Shaping a helical minibinder for a DUF1904 protein

The surface covered by this binder is mostly helical, with aromatic and other hydrophobic side chains set among many charged ones. It belongs to a DUF1904 domain-containing protein from Williamsoniiplasma, and the 88-residue minibinder lays two helices across it. All structures and outcomes here are computed, and none has been measured.

Target sequence: MPTITISGIERKRMEDLYQEIDHISEMVNVHPTKLIFLFANDEVFSIEKTIYIQVEWKQRTDKEEIFAKYLKEFFKDDGDTVSVFFTDVNDKLFVNGRRMK

Starting binder: HLSFPELKRIAQRILQRMQQQAFEIAIRLLRVRRRLRRAGGGSAEAEELEEEVRRLEREARESRERIRRFRRWWQRIMRAERARRAAQ

Here is the predicted structure of the unmutated complex.
């Protein structure tokens, strides 16, 4: 289950992004029911107004660039910089008490 | 006659091309929606952009459906190949 955590945006903009879930699902080849969006509800302190995005997923190297470009375009007017950091999850994810492979 | 590995490579190229097309439509839609938000309501430009949004939304849906159909077709091919190998 890919998890997308976004800091430095307003709640409305997360809601707007969620409306694009079918595009995102196709782009990253993940069923929409497996995508999790976390609104961090925090403030990002930086000289340039930065939107910080963390994507935790099983390795999808071939999708990283496309997704990062989409997020940059989506948030183009929301900040000066859109930073996307991809983290490969290991086998330590448990869902409802079961280890996910 | 194509071997299964050759068919697989061709299918992957076709899927990649379809996904690139879907991505380009999605980006264009984002750009047009942004222009629409900047345009004054009721202007000729706003009306043109609204039509463009509707057109791009249709194109995006059609593009995603083409990909889904292609994936279903490919899954049938994959299942048939696995069954053939299991019978050997």
């Amino acid at each position: 289950m890919p998890t997308i955590t976004i800091s430095g945006i307003e709640r409305k903009r997360m809601e707007d992004l969620y409306q694009e879930i079918d595009h995102i699902s196709e782009m990253v080849n993940v069923h929409p029911t497996k995508l999790i969006f976390l609104f961090a509800n925090d403030e990002v302190f930086s000289i340039e107004k930065t939107i910080y995005i963390q994507v935790e997923w099983k390795q999808r190297t071939d999708k990283e660039e496309i997704f990062a470009k989409y997020l940059k375009e989506f948030f183009k007017d929301d900040g000066d910089t859109v930073s996307v950091f991809f983290t490969d999850v290991n086998d330590k994810l448990f869902v409802n008490g079961r280890r996910m492979k | 006659h194509l071997s299964f590995p050759e068919l697989k490579r061709i299918a992957q190229r076709i899927l990649q091309r379809m996904q690139q097309q879907a991505f380009e439509i999605a980006i264009r839609l984002l750009r047009v929606r942004r222009r629409l938000r900047r345009a004054g309501g009721g202007s000729a430009e706003a009306e043109e952009l609204e039509e463009e949004v509707r057109r791009l939304e249709r194109e995006a849906r059609e593009s995603r459906e083409r990909i889904r159909r292609f994936r279903r077709w490919w899954q049938r091919i994959m299942r048939a190949e696995r069954a053939r190998r299991a019978a050997q």

At the start, the binder's first helix rests against target I66, Y70, E73 and F74, and its second runs past target D22, H23 and E26. Each round makes replacements in the parent sequence, meaning the best design so far, and is compared with it.

Round 1. We begin with L29H, R34E, R64K and R71Y, and the verdict is a large predicted loss. In the parent, R34 forms salt bridges with target E73 and D77, R64 hydrogen bonds to target H23, and R71 pairs with target E26. The variant has no reliable pose. Removing two positive charges beside acidic residues is a plausible cause, though no single replacement can be blamed.

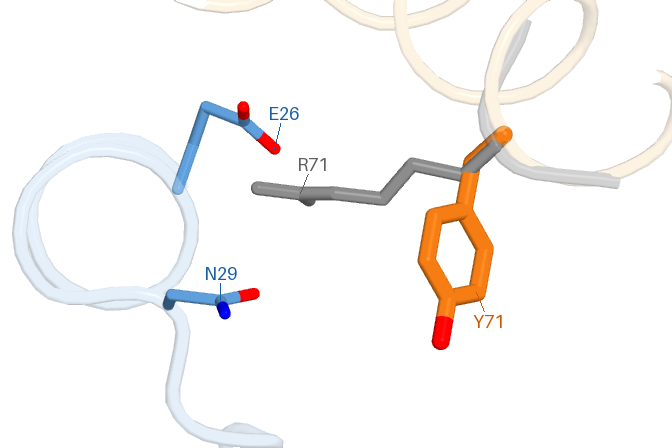
R71Y near target E26 and N29, with the variant overlaid on the earlier pose; close-ups show old side chains in gray, new ones in orange and target residues in blue. Each close-up shows one of several predicted models, with close polar atoms joined by dashes; some don't hold up in repeat predictions, and the text doesn't count them.

Round 2. The R79D variant has about the same predicted affinity as the parent sequence. Neither side chain at this second-helix position keeps in contact with the target, which probably explains why reversing the charge matters so little. The parent stays.

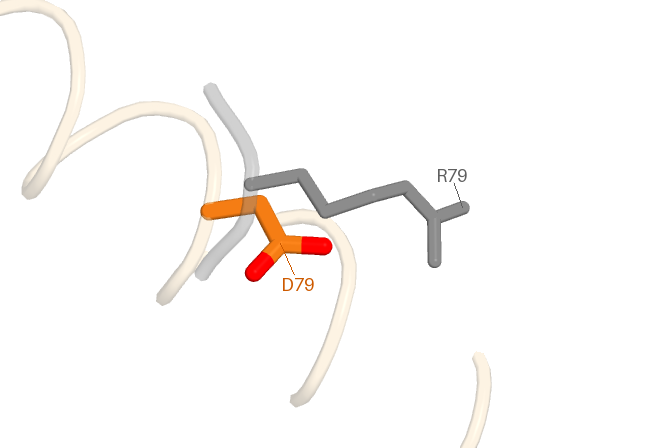
R79D, with no target residue near enough to draw.

Round 3. Together, A26L and I67L favor binding in the prediction. Binder position 26, on the first helix, still lies against target H23, and position 67, on the second, against target E26. Leucine may fill the space beside the histidine ring better than alanine, but the partners are unchanged and the credit cannot be divided. Both replacements are carried forward.

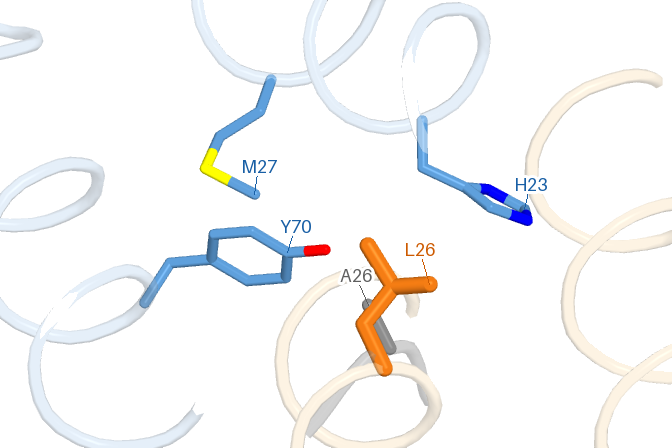
A26L beside target H23, M27 and Y70.

Round 4. For R64Y alone, the verdict is a large predicted loss. The parent's arginine lies along target D22 and E26, whereas the tyrosine variant finds no dependable placement. In this sequence, a flexible, positive side chain seems to suit those acids better than a neutral ring.

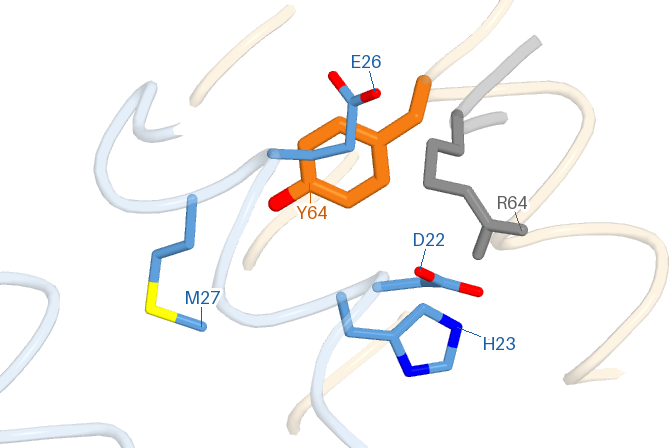
R64Y with target D22, H23, E26 and M27.

Round 5. With L26M and A60V, predicted affinity falls far below the parent's. Binder L26 sits against target H23, and A60 only grazes it from the other helix. A longer methionine and a branched valine might crowd the histidine, but the pose is too uncertain to tell.

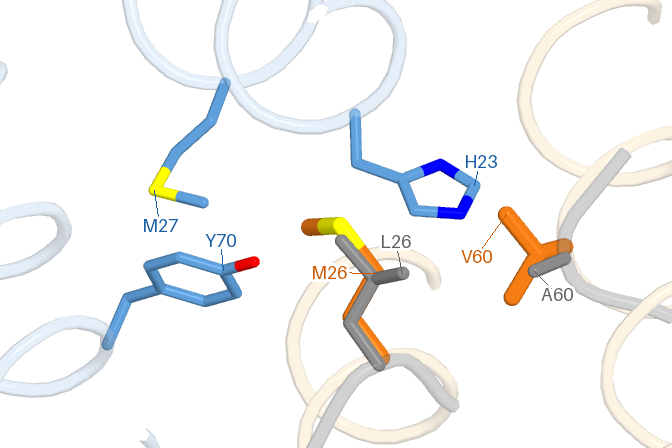
L26M and A60V near target H23, M27 and Y70.

Round 6. Combining R31Q, R34K, R37Y and R64V strongly disfavors modelled binding. The parent's R31 and R34 both pair with target E73, R64 lies on target D22 and E26, and R37 sits near the like charge of target R13. No convincing complex emerges. Lysine keeps the charge at 34, but three other positive charges disappear, which may be costly on such an acidic surface.

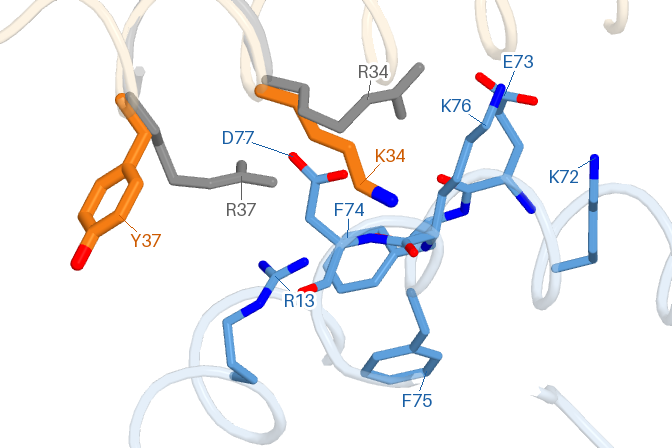
R34K and R37Y, overlaid on the earlier pose, near target R13, E73, K76 and D77.

Round 7. Next come Q19E and R38H, and the verdict is a predicted gain. On the first helix, Q19 hardly reaches target K63, while the new glutamate forms a salt bridge with it. Histidine at 38 trades a salt bridge to target D77 for a hydrogen bond, and binder R37 picks up a bridge to that aspartate. The added charge pairing is a plausible benefit, though neither replacement is tested alone. Both join the parent sequence.

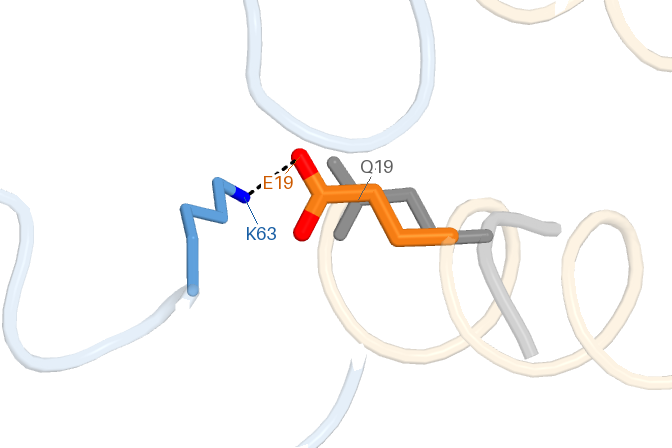
Q19E beside target K63.

Round 8. The variant with F23N, R31E, L67W and R68Y has far lower predicted affinity. In the parent, F23 nestles against target I66, K69 and Y70, R31 pairs with target E73, and L67 and R68 meet target E26. The variant cannot be placed with confidence. Losing a hydrophobic ring, putting an acid opposite an acid, adding bulk and removing a salt bridge could each contribute.

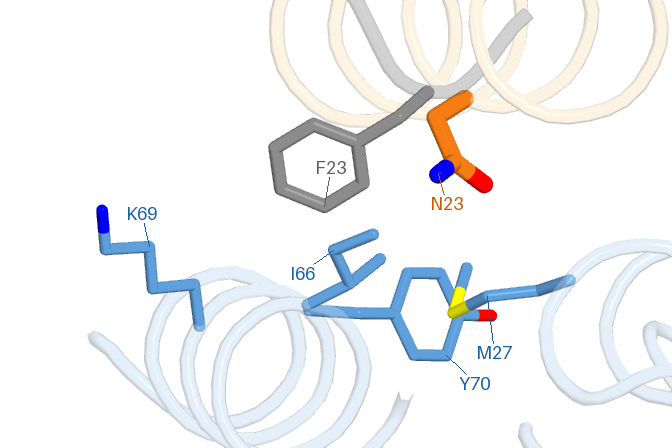
F23N with target M27, I66, K69 and Y70.

Round 9. As a set, L26I, L30Y, R31E and R34N weigh heavily against binding in the model. The parent's leucines share target Y70, with L30 also reaching target E73 and F74, and both arginines pair with target E73. Again the pose is unresolved, perhaps because the hydrophobic fit and the charge pairing are disturbed together.

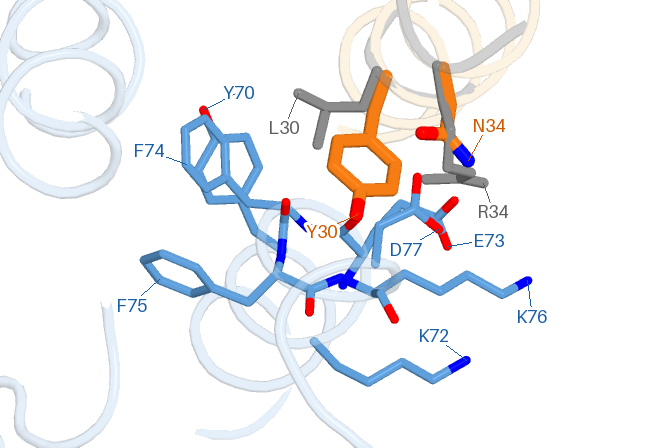
R34N and L30Y, overlaid on the earlier pose, near target Y70, E73, F74 and D77.

Round 10. Testing E19Q with L26A returns a predicted loss. Both restore starting residues. Glutamine gives up the salt bridge to target K63, while alanine still touches target H23 and Y70, presumably over less area. This agrees with rounds 3 and 7 without showing which position matters more.

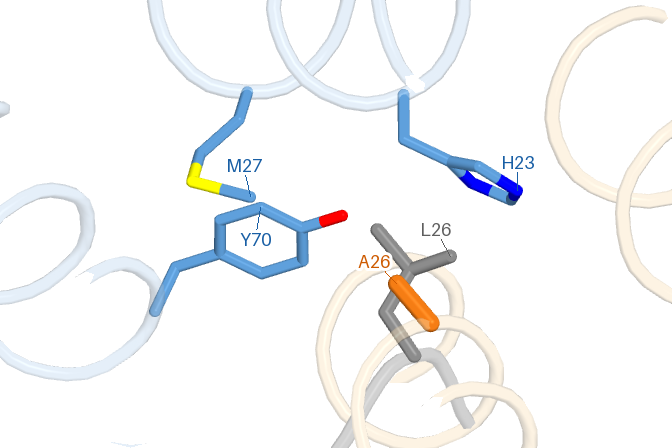
L26A beside target H23, M27 and Y70.

Round 11. The R33K variant shows higher predicted affinity than the parent sequence. Lysine keeps this first-helix position's salt bridge to target E20 and also rests against that residue. Elsewhere, binder L29 and E57 engage target H23, and R34 takes over from R37 in pairing with target D77, while R64 leaves target D22 and L67 leaves target E26. The shorter side chain may let the helices settle differently. R33K is kept.

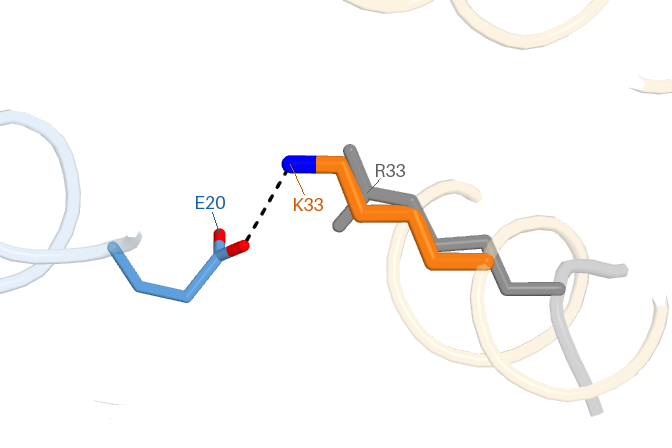
R33K beside target E20.

Round 12. Introducing E48A, R64Y, R66P and R85Q together favors predicted binding. Only position 64 makes steady contact with the target. Tyrosine preserves arginine's hydrogen bond to target H23 and its contact with target E26, and adds packing against the histidine. Binder R71 also gains a hydrogen bond to the backbone of target E26.

The same R64Y fares badly in round 4, so its effect appears to depend on context. By now the arginine has already left target D22 and may be easier to replace, or the other three replacements may act indirectly. All four are carried forward.

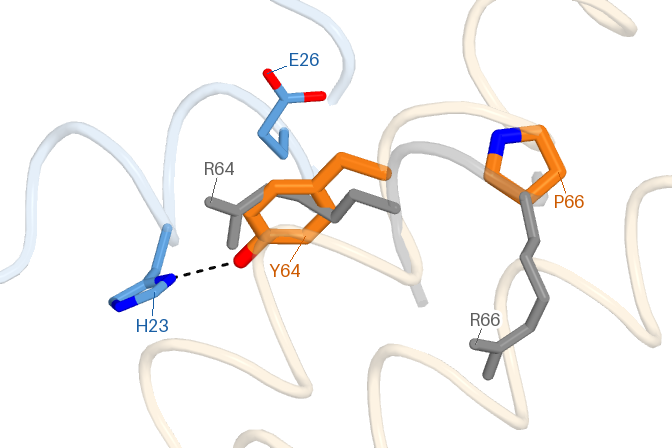
R64Y and R66P, with target H23 and E26.

Round 13. For R61K, the computed verdict is neutral. This second-helix arginine only brushes target D22 and H23, and lysine makes no lasting contact, so there is probably little to lose. The parent stays.

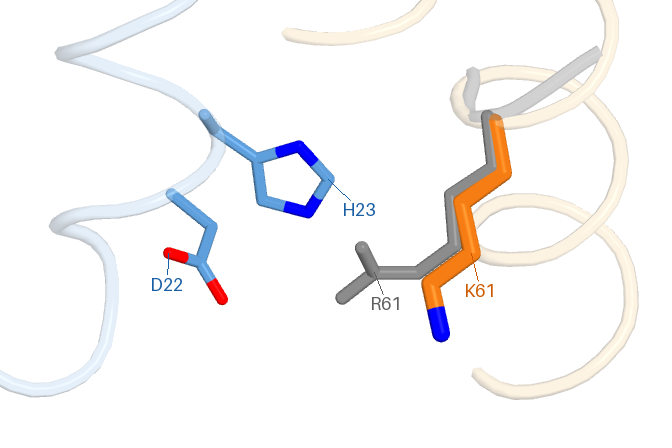
R61K near target D22 and H23.

Round 14. With F23G and V53I, predicted affinity drops below the parent's. Glycine scarcely touches target I66, where phenylalanine covers target I66, K69 and Y70, although binder I27 picks up the last two. Position 53 has no steady target contact either way. The missing ring, along with glycine's poor helix propensity, is the likelier cause.

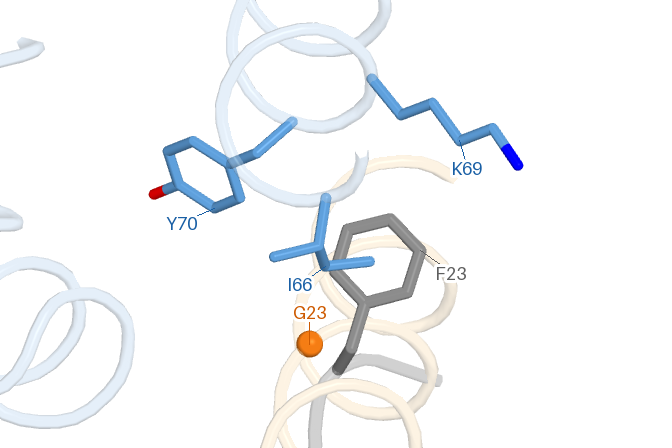
F23G with target I66, K69 and Y70.

Round 15. Pairing I27N with R34L strongly disfavors binding in the model. The parent's I27 rests on target E73, while R34 bonds to that residue's backbone and forms salt bridges with target E73 and D77. Leucine's side chain can make none of these bonds, and asparagine is less hydrophobic than isoleucine. No trustworthy pose results.

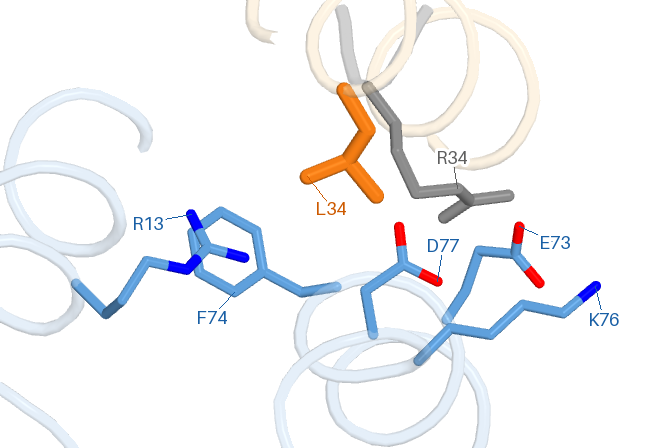
R34L, overlaid on the earlier pose, near target E73, F74, K76 and D77.

Round 16. For L26T with R34E, the verdict is a large predicted loss. Threonine still contacts target H23 and Y70, but glutamate loses all of arginine's bonds and sits near the like charge of target D77. Binder H38 also loses its hydrogen bond to that aspartate. Repulsion is a likely contributor, though the more polar residue at 26 may share the blame.

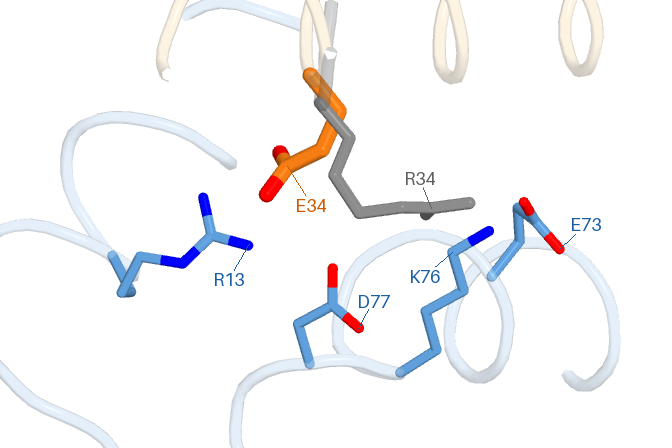
R34E with target R13, E73, K76 and D77.

Round 17. The R71K variant roughly matches the parent's predicted affinity. Arginine bonds to the backbone of target E26 and leans on target N29, whereas lysine just skims N29. Moving away from the like charge of target K63 may compensate, but the contacts do not settle this. The parent stays.

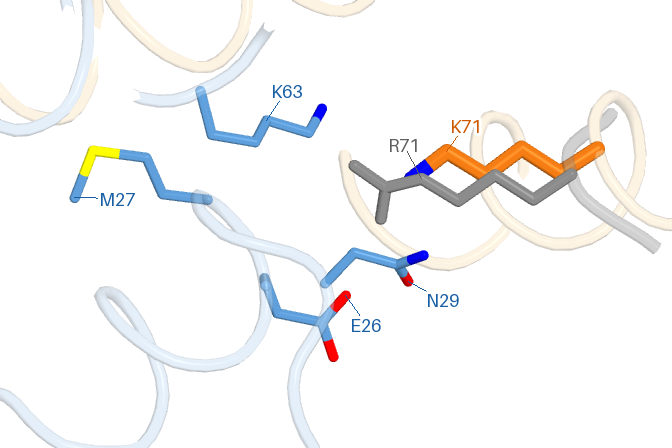
R71K near target E26, M27, N29 and K63.

The best design overall comes from round 12 and carries Q19E, A26L, R33K, R38H, E48A, R64Y, R66P, I67L and R85Q. It is predicted to bind far better than the starting sequence, with a confidently modelled interface.

Final binder: HLSFPELKRIAQRILQRMEQQAFEILIRLLRVKRRLRHAGGGSAEAEALEEEVRRLEREARESYEPLRRFRRWWQRIMRAERARQAAQ

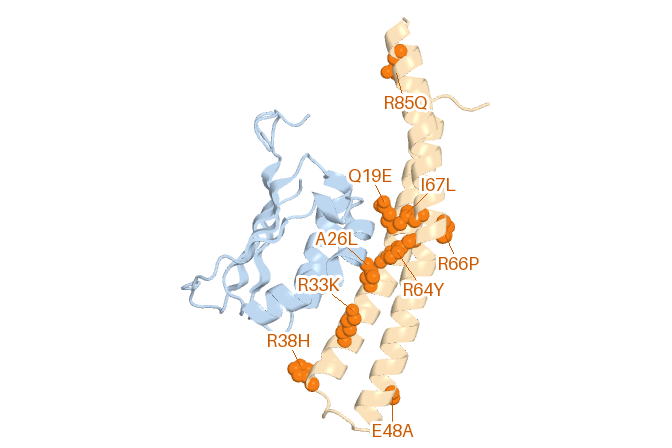
The final complex, with the target in pale blue, the binder in pale orange and side chains that differ from the start as orange spheres.

For this target, the predictions favor a hydrophobic stripe on the binder's first helix: an aromatic ring at 23 against target I66 and Y70, leucine at 26 against target H23 and Y70, and leucine at 30 against target Y70 and F74. Around it they favor complementary charges, with E19 facing target K63, K33 facing target E20, and R31 and R34 facing target E73. Binder R34 and H38 also engage target D77. On the second helix, R68 pairs with target E26, and Y64 suits target H23 only in the later sequence context.

The predictions argue against stripping the ring from 23, putting acids at 31 or 34, or exchanging leucine at 26. Every variant without arginine at 34 fares far worse, even the one with lysine, although all these warnings come from combined replacements. Lysine at 61 or 71 and aspartate at 79 appear tolerated. The clearest single preference is for lysine over arginine at 33, opposite target E20.